# Designing a Minibinder for a YbjN Domain: A Walk Along the Interface

The target is a YbjN domain-containing protein from an uncultured *Oscillibacter* species. The site poses a mixed chemical problem. A greasy strip, built from one helix and a neighboring strand, offers small hydrophobic residues, a cysteine and some aromatic rings, but acidic side chains crowd its edges. A binder must cover the grease without leaving its own polar groups, or the target's, poorly matched. Both the structures and the verdicts below were computed; nobody has measured this binding.

Target: MNTAVKFFTDYMEKKNVRYTILRDDLVQVSFKGKNMPQIEVRFCFGDDGRDVSAHVFSIAKVPDEKVGNACFACSNLNDKWRWVKFYLDSDNEVTAGLDAVIDPYTTGEECFELLIRMCDIVDEAYPDIMKMLWS

Starting binder, 71 residues: MASSYYYRQHERAVLHHLKMVIKNPKFMTAEFLKQLLRKFEKYAERNGLSGDEDVRRELARLRAVIERKSQ

Modelled complex:
Amino acid sequence: MNTAVKFFTDYMEKKNVRYTILRDDLVQVSFKGKNMPQIEVRFCFGDDGRDVSAHVFSIAKVPDEKVGNACFACSNLNDKWRWVKFYLDSDNEVTAGLDAVIDPYTTGEECFELLIRMCDIVDEAYPDIMKMLWS
Amino acid sequence: MASSYYYRQHERAVLHHLKMVIKNPKFMTAEFLKQLLRKFEKYAERNGLSGDEDVRRELARLRAVIERKSQ
């Protein structure tokens, strides 16, 4: 088992946060947002436990005719927030992502802060993403 | 380094958008694509990507798409 996964999940246990280990290097945590009903954050840890990526996939499915609008909206969101990047993936789905360097001694605290930040930013952005789809 | 992480995040964001727009331009007018181009260029300049080879290449591809749609 990846050591960073153990540090992160031990911290999640301490905080009473439910999680799912999807793979030796991959942990999923789900939250209910005020605007977005289910925010699933996937943490993928580097082999040496020194970096992590976190993603929220499938925030919205974008029809072909709205691809330009979606790119424009994601660009506006990326102007607003520094820590989380919004983009349209190859399946025409809006994704949010971040990458970070982590320290083995503080992995739990660092990744918990990333989790909170990701959830807050994605939840706050969700109405703007939905407006893009219906405009 | 920390700065290389930020560079990669910004590069990834703008490259994904450029590629998606280039892949499927048929629902966008040349004028709308020009607006997107200006937005992508400003984003790249602000985040130190003006010299990035991949970003420059995809920006050039978008300009070519706009030119073709303007004919």

On the target, Val67, Gly68, Cys71 and Phe72 lie on the helix, and Tyr87 and Leu88 on the strand. Asp64, Glu65, Asp79, Asp89 and Asp99 supply negative charge around them. The starting binder had no reliably predicted placement on this surface, so its contacts were unknown. Each mutant below was built on the best design so far and compared with it.

## The binder's second helix

The first mutant carried Arg12→Tyr and His17→Phe, two changes that put aromatic rings on helix 2. What the old side chains touched could not be said. The modelled interface was essentially unchanged, and the starting design was kept. The mutant had no dependable pose either, so the contacts cannot say whether the two changes did nothing or offset each other.

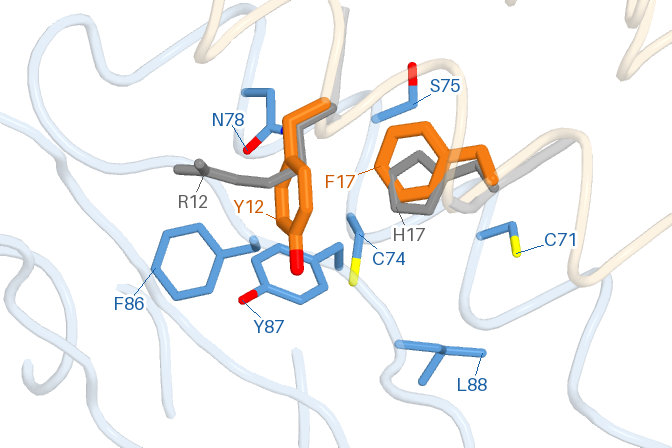
His17→Phe and Arg12→Tyr on the binder, old side chains gray and new ones orange, with target residues including Cys71, Tyr87 and Leu88 in blue. Here and below, any dashes link polar atoms that lie close in one sampled model; the description keeps to bonds found in a majority of the models.

Next came Ala13→Met and Val21→Pro, also on helix 2, again with no known contacts for the old residues. The modelled interface deteriorated, and the changes were dropped. Proline fits poorly within a helix because its backbone nitrogen has no hydrogen to donate, so Pro21 may have disturbed the fold, though the longer side chain at 13 could have contributed.

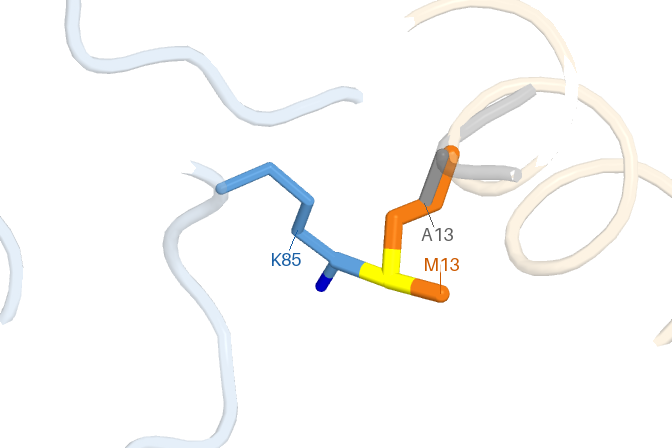
Ala13→Met on the binder near target Lys85, with the old binder laid onto the new pose.

Another mutant combined His17→Val with Met20→Leu, placing two branched hydrophobic side chains on the same helix. This was a predicted loss, and the starting design stayed in place. Losing histidine's polarity is a weak explanation, since Phe17 had come out level in its own pair. Without a trustworthy pose, the cause stayed open.

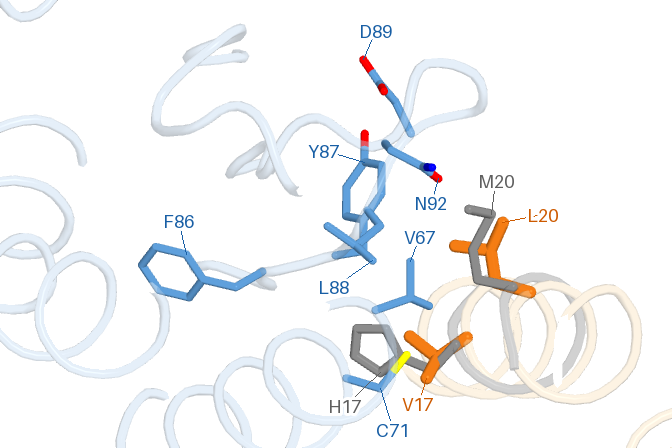
His17→Val and Met20→Leu on the binder, near target residues including Val67, Cys71, Tyr87 and Leu88.

## The loop and the third helix

The loop between helices 2 and 3 carries Phe27 and Met28. One mutant changed both, Phe27→Leu and Met28→Phe, in effect moving the aromatic ring along by one residue. The modelled interface deteriorated, and neither change was kept. Overall greasiness hardly differed, so the position of the ring may matter, but no contacts were available to test that idea.

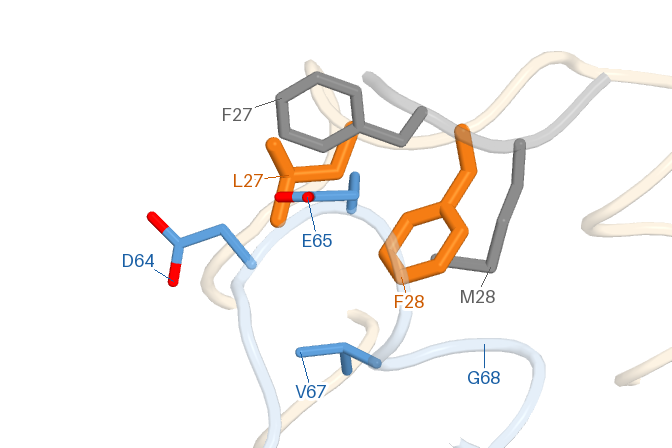
Phe27→Leu and Met28→Phe on the binder, near target Asp64, Glu65, Val67 and Gly68.

Then His16→Lys on helix 2 was paired with Phe40→Tyr on helix 3. The first change added a firm positive charge, the second a hydroxyl group on an existing ring. The result was a predicted loss, so His16 and Phe40 remained. The pair cannot be separated, and no contacts pointed to a culprit.

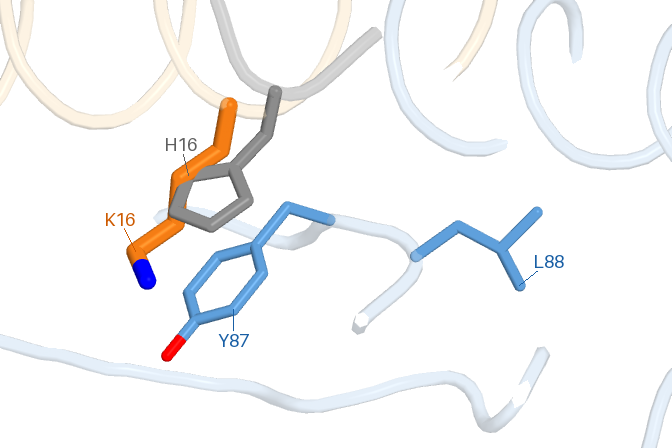
His16→Lys on the binder, near target Tyr87 and Leu88.

A gentler mutant followed: Met28→Leu in the loop and Lys39→Arg on helix 3. One change kept a hydrophobic side chain, and the other kept a positive charge. Even so, the modelled interface deteriorated and the original residues stayed. Similar chemistry did not guarantee a similar result, and the missing pose left the reason unknown.

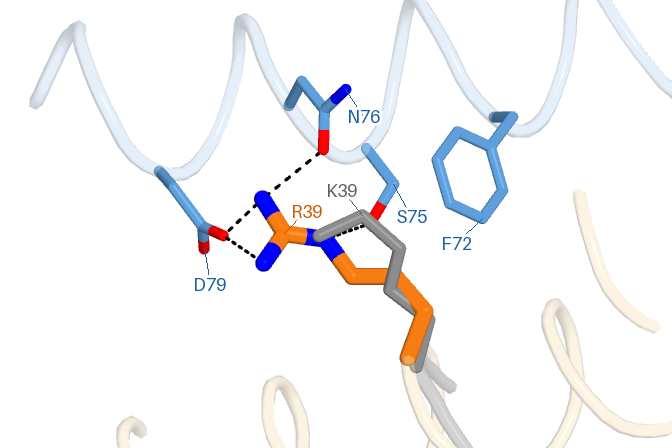
Lys39→Arg on the binder, near target Phe72, Ser75, Asn76 and Asp79.

Asn24→Gln was tried alone in the loop. It lengthened the side chain by one carbon while keeping the amide. The prediction barely moved, and Asn24 was retained. That is unsurprising for two such similar side chains, although no contacts could be read for either.

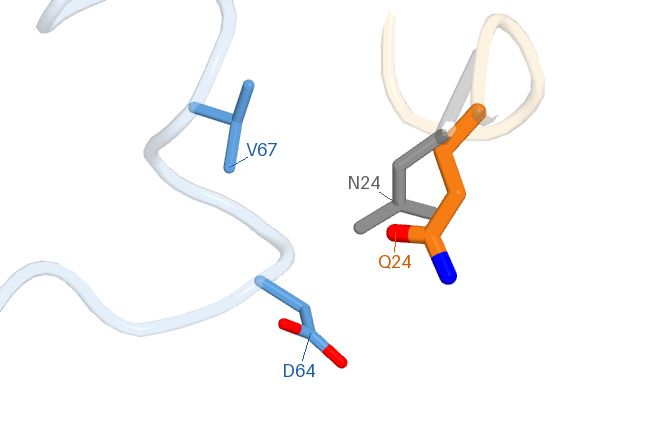
Asn24→Gln on the binder, near target Asp64 and Val67.

Phe27→Lys, also alone, replaced a greasy ring with a flexible, positively charged chain. In the starting design this was a predicted loss, and Phe27 stayed. So much changed at once, in size, shape and charge, that without a pose no single property could be blamed.

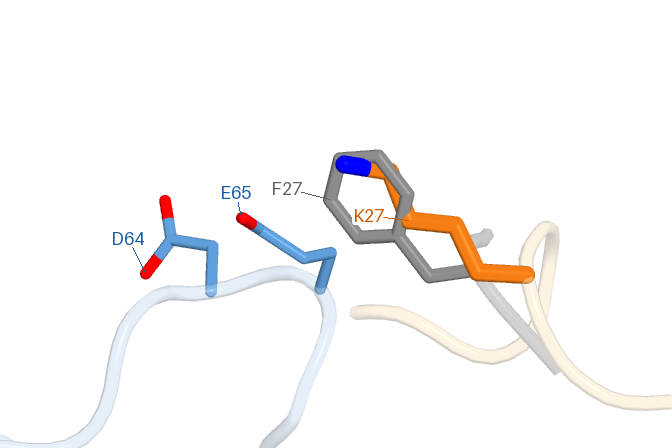
Phe27→Lys on the binder, near target Asp64 and Glu65.

## Position 17 and the edge near Asp64

The next mutant joined His17→Gln on helix 2 to Asn24→Tyr in the loop. Neither old residue had a known contact. The modelled interface improved, and this mutant became the best design so far. It also had a readable pose: Gln17 lay against target Cys71 and Tyr87, while Tyr24 hydrogen-bonded to target Asp64 and rested on Asp64 and Val67. Tyrosine plausibly suited this edge because it offers both a ring and a polar hydroxyl, but the gain belongs to the pair.

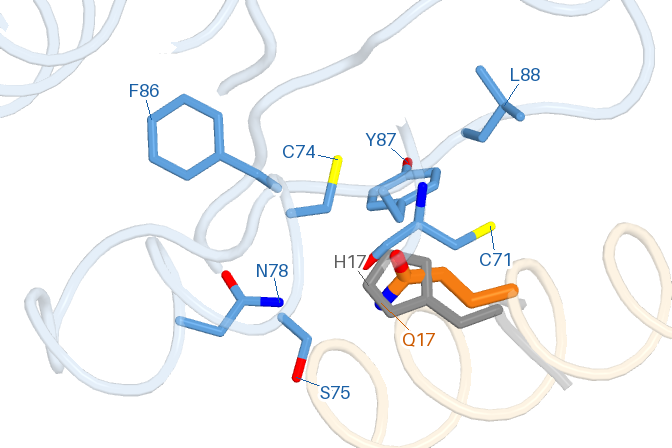
His17→Gln on the binder, near target residues including Cys71, Tyr87 and Leu88.

With contacts now visible, Phe27→Leu was tested alone. Phe27 had been resting on target Asp64 and Glu65. The change was a predicted loss and was not kept. Leu27 still met Asp64 but no longer Glu65, a likely consequence of its smaller size.

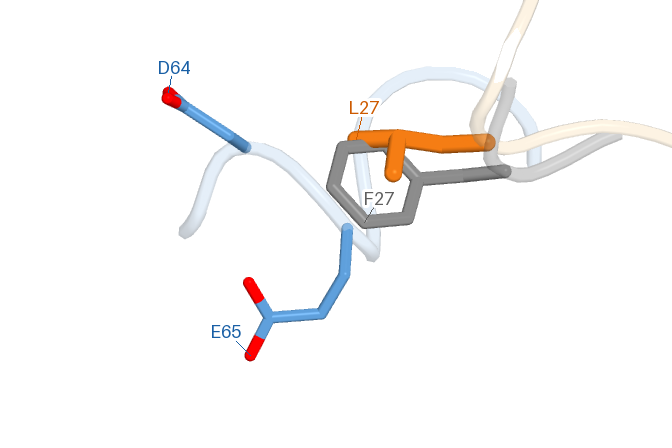
Phe27→Leu on the binder, near target Asp64 and Glu65.

Tyr6→Val, on helix 1, was then combined with Tyr24→Phe. Tyr6 had no lasting contact with the target, whereas Tyr24 held its hydrogen bond to Asp64 and its packing on Asp64 and Val67. The predicted result was a near tie, and both tyrosines stayed. Phe24 kept the packing but lost the hydrogen bond, and Val6 only grazed target Asp99. The ring at 24 may therefore count for more than the hydroxyl, unless Val6 masked a cost.

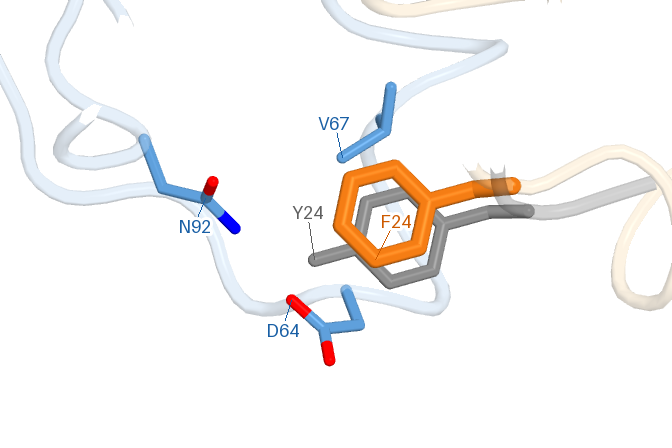
Tyr24→Phe on the binder, near target Asp64, Val67 and Asn92.

## From the start of helix 2 to the far end of helix 3

Gln9→Tyr and Met20→Tyr placed two bulky rings on helix 2. Gln9 had been packing on target Lys85, Gly97 and Leu98, and Met20 on Val67 and Leu88. The modelled interface deteriorated badly, and the changes were abandoned. No dependable pose survived. Tyrosine is larger and more rigid than either residue it replaced, so crowding is a fair guess, at one position or both.

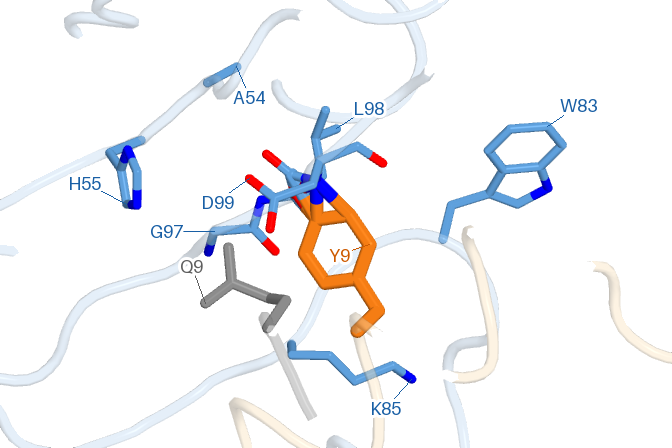
Gln9→Tyr on the binder, near target residues including His55, Lys85, Gly97 and Leu98.

Phe27→Lys returned, this time with Arg46→Met on helix 3. Phe27 still lay on target Asp64 and Glu65, and Arg46 formed a salt bridge with target Asp79. This mutant brought a large predicted gain and became the best design so far. Neither new side chain explains it directly: Lys27 made only light contact with Glu65, and Met46 had no lasting contact.

Instead, the whole pose shifted. Tyr6 now packed on target Leu26 and Cys44, and its backbone hydrogen-bonded to His55. In exchange, Tyr5 left Val101, Gln9 left Lys85, and Arg12 lost a salt bridge with Asp99. Lysine's charge at least suits an acidic edge, but the same change had lost ground alone in the starting design, so its value seems to depend on its surroundings.

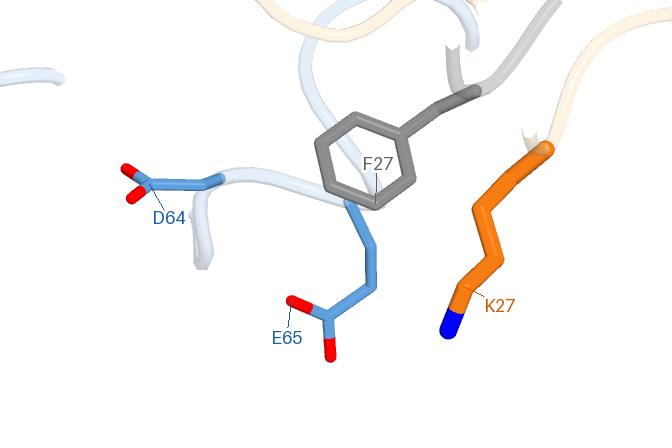
Phe27→Lys on the binder, near target Asp64 and Glu65.

## Positions 17, 20 and 36 against the greasy strip

Gln17→Asp and Met20→Asn came next. Gln17 was packing on target Cys71 and Leu88, with its side chain hydrogen-bonded to Leu88's backbone; Met20 covered Val67. The pair caused a large predicted loss and was rejected. The confident pose vanished. Both changes made the helix less suited to grease, one by adding charge and the other by swapping a hydrophobic chain for an amide.

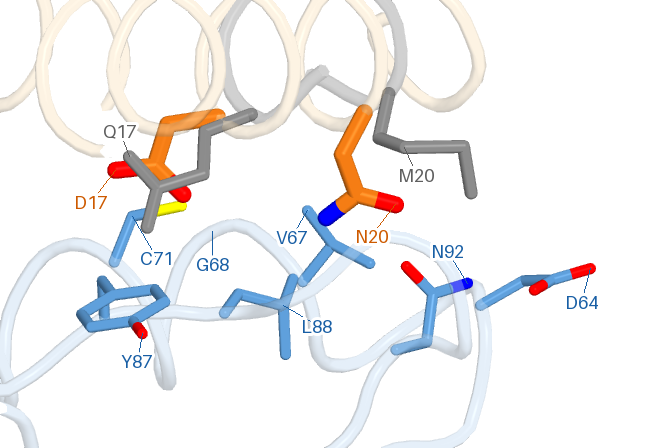
Gln17→Asp and Met20→Asn on the binder, laid onto the earlier design's pose near target residues including Val67, Cys71 and Leu88.

Gln17→Asp was then made alone, removing the same packing and hydrogen bond. The predicted loss was again large, and Gln17 stayed. With no partner to share the blame, this change was damaging by itself. Aspartate is shorter than glutamine and negatively charged, a poor replacement beside Cys71 and Leu88.

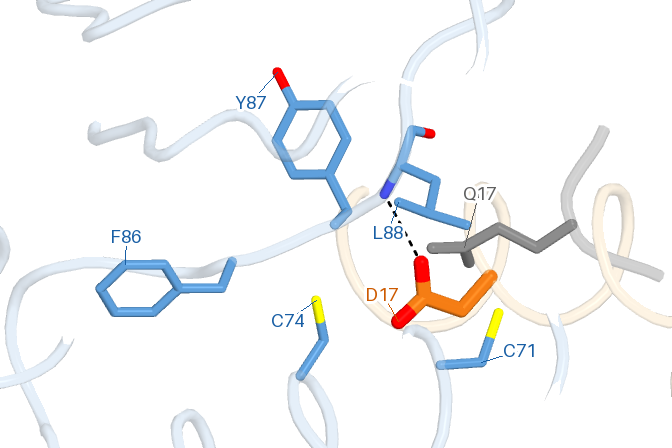
Gln17→Asp on the binder, near target residues including Cys71, Tyr87 and Leu88.

Met20→Asn reappeared with Leu36→Phe on helix 3. Met20 still covered target Val67, and Leu36 was packed on Gly68, Cys71 and Phe72. Once more the modelled interface deteriorated sharply, and the best design so far stood. No reliable contacts remained. Asparagine's polarity and phenylalanine's bulk are both plausible problems, and the pair does not separate them.

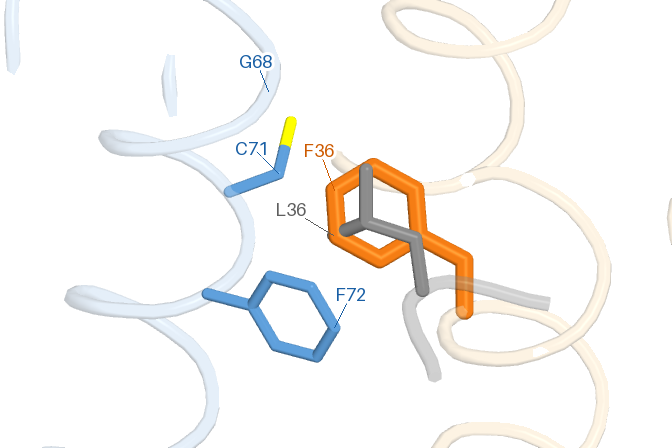
Leu36→Phe on the binder, near target Gly68, Cys71 and Phe72.

## The polar rim and the start of helix 3

His10→Lys was paired with Tyr24→Gln. His10 packed on target Lys85 and Tyr87, and Tyr24 both hydrogen-bonded to and packed on Asp64. The outcome was a severe predicted loss, with no confident placement, and both changes were discarded. Lys10 would bring positive charge toward Lys85, while Gln24 gives up an aromatic ring; either could have hurt.

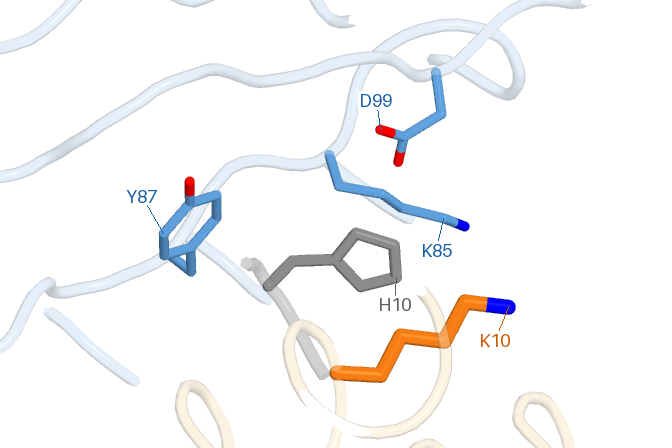
His10→Lys on the binder, laid onto the earlier design's pose near target Lys85, Tyr87 and Asp99.

Finally, Phe32→Glu was made alone at the start of helix 3, where Phe32 had packed on target Gly68 and Phe72. The modelled interface improved, and the change was kept. Glu32 itself had no lasting contact. Elsewhere, Val21 gained packing on Cys71 and Tyr24 on Val67, while Lys42 lost its salt bridge with Asp79. Those small rearrangements may have outweighed the lost ring, but the contacts do not fully explain the gain.

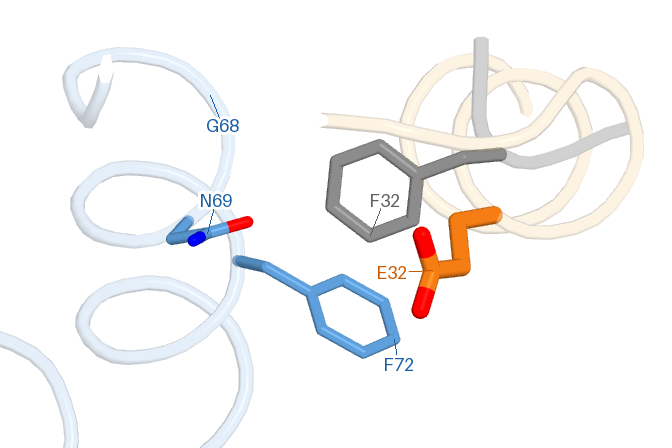
Phe32→Glu on the binder, near target Gly68, Asn69 and Phe72.

## The finished interface

That last mutant was the best overall, with a large predicted gain over the start and a confident modelled pose. It carries His17→Gln, Asn24→Tyr, Phe27→Lys, Phe32→Glu and Arg46→Met.

Final binder: MASSYYYRQHERAVLHQLKMVIKYPKKMTAEELKQLLRKFEKYAEMNGLSGDEDVRRELARLRAVIERKSQ

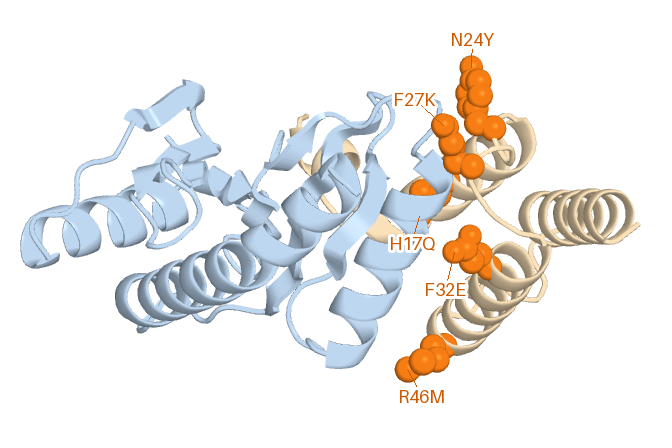
The whole final complex, target pale blue and binder pale orange, with the side chains changed from the start shown as orange spheres.

## What this target wants from a binder

The predictions favor a helix 2 that is greasy where it meets the strip and polar where it can pair. Gln17 is the clearest case: it packs on target Cys71, Tyr87 and Leu88 and bonds to Leu88's backbone, and aspartate there was costly on its own. Met20 covers Val67; leucine, tyrosine and asparagine all accompanied losses there, though always alongside another change. Nearby, His10 packs on Lys85 and Tyr87, and His16 bonds to Asp89's backbone and to Asn92.

On helix 3, Leu36 fills the space by Cys71 and Phe72, while Lys39 pairs with Asp79. Phenylalanine at 36 and arginine at 39 appeared only in losing pairs, so the case against them is suggestive. Position 32 needs no greasy ring, since glutamate did better alone.

At the acidic edge, an aromatic residue at 24 looks useful, and its hydroxyl looks less essential. Lys27 suits the final design but not the starting one. On helix 1, Tyr6 reaches Leu26, Arg42, Cys44, His55 and Phe57, a role that appeared only after the pose shifted.

The predictions advise against negative charge at 17 and, less certainly, against extra bulk at 9 or 20 and proline within helix 2. They also suggest retesting a rejected change once its surroundings are different.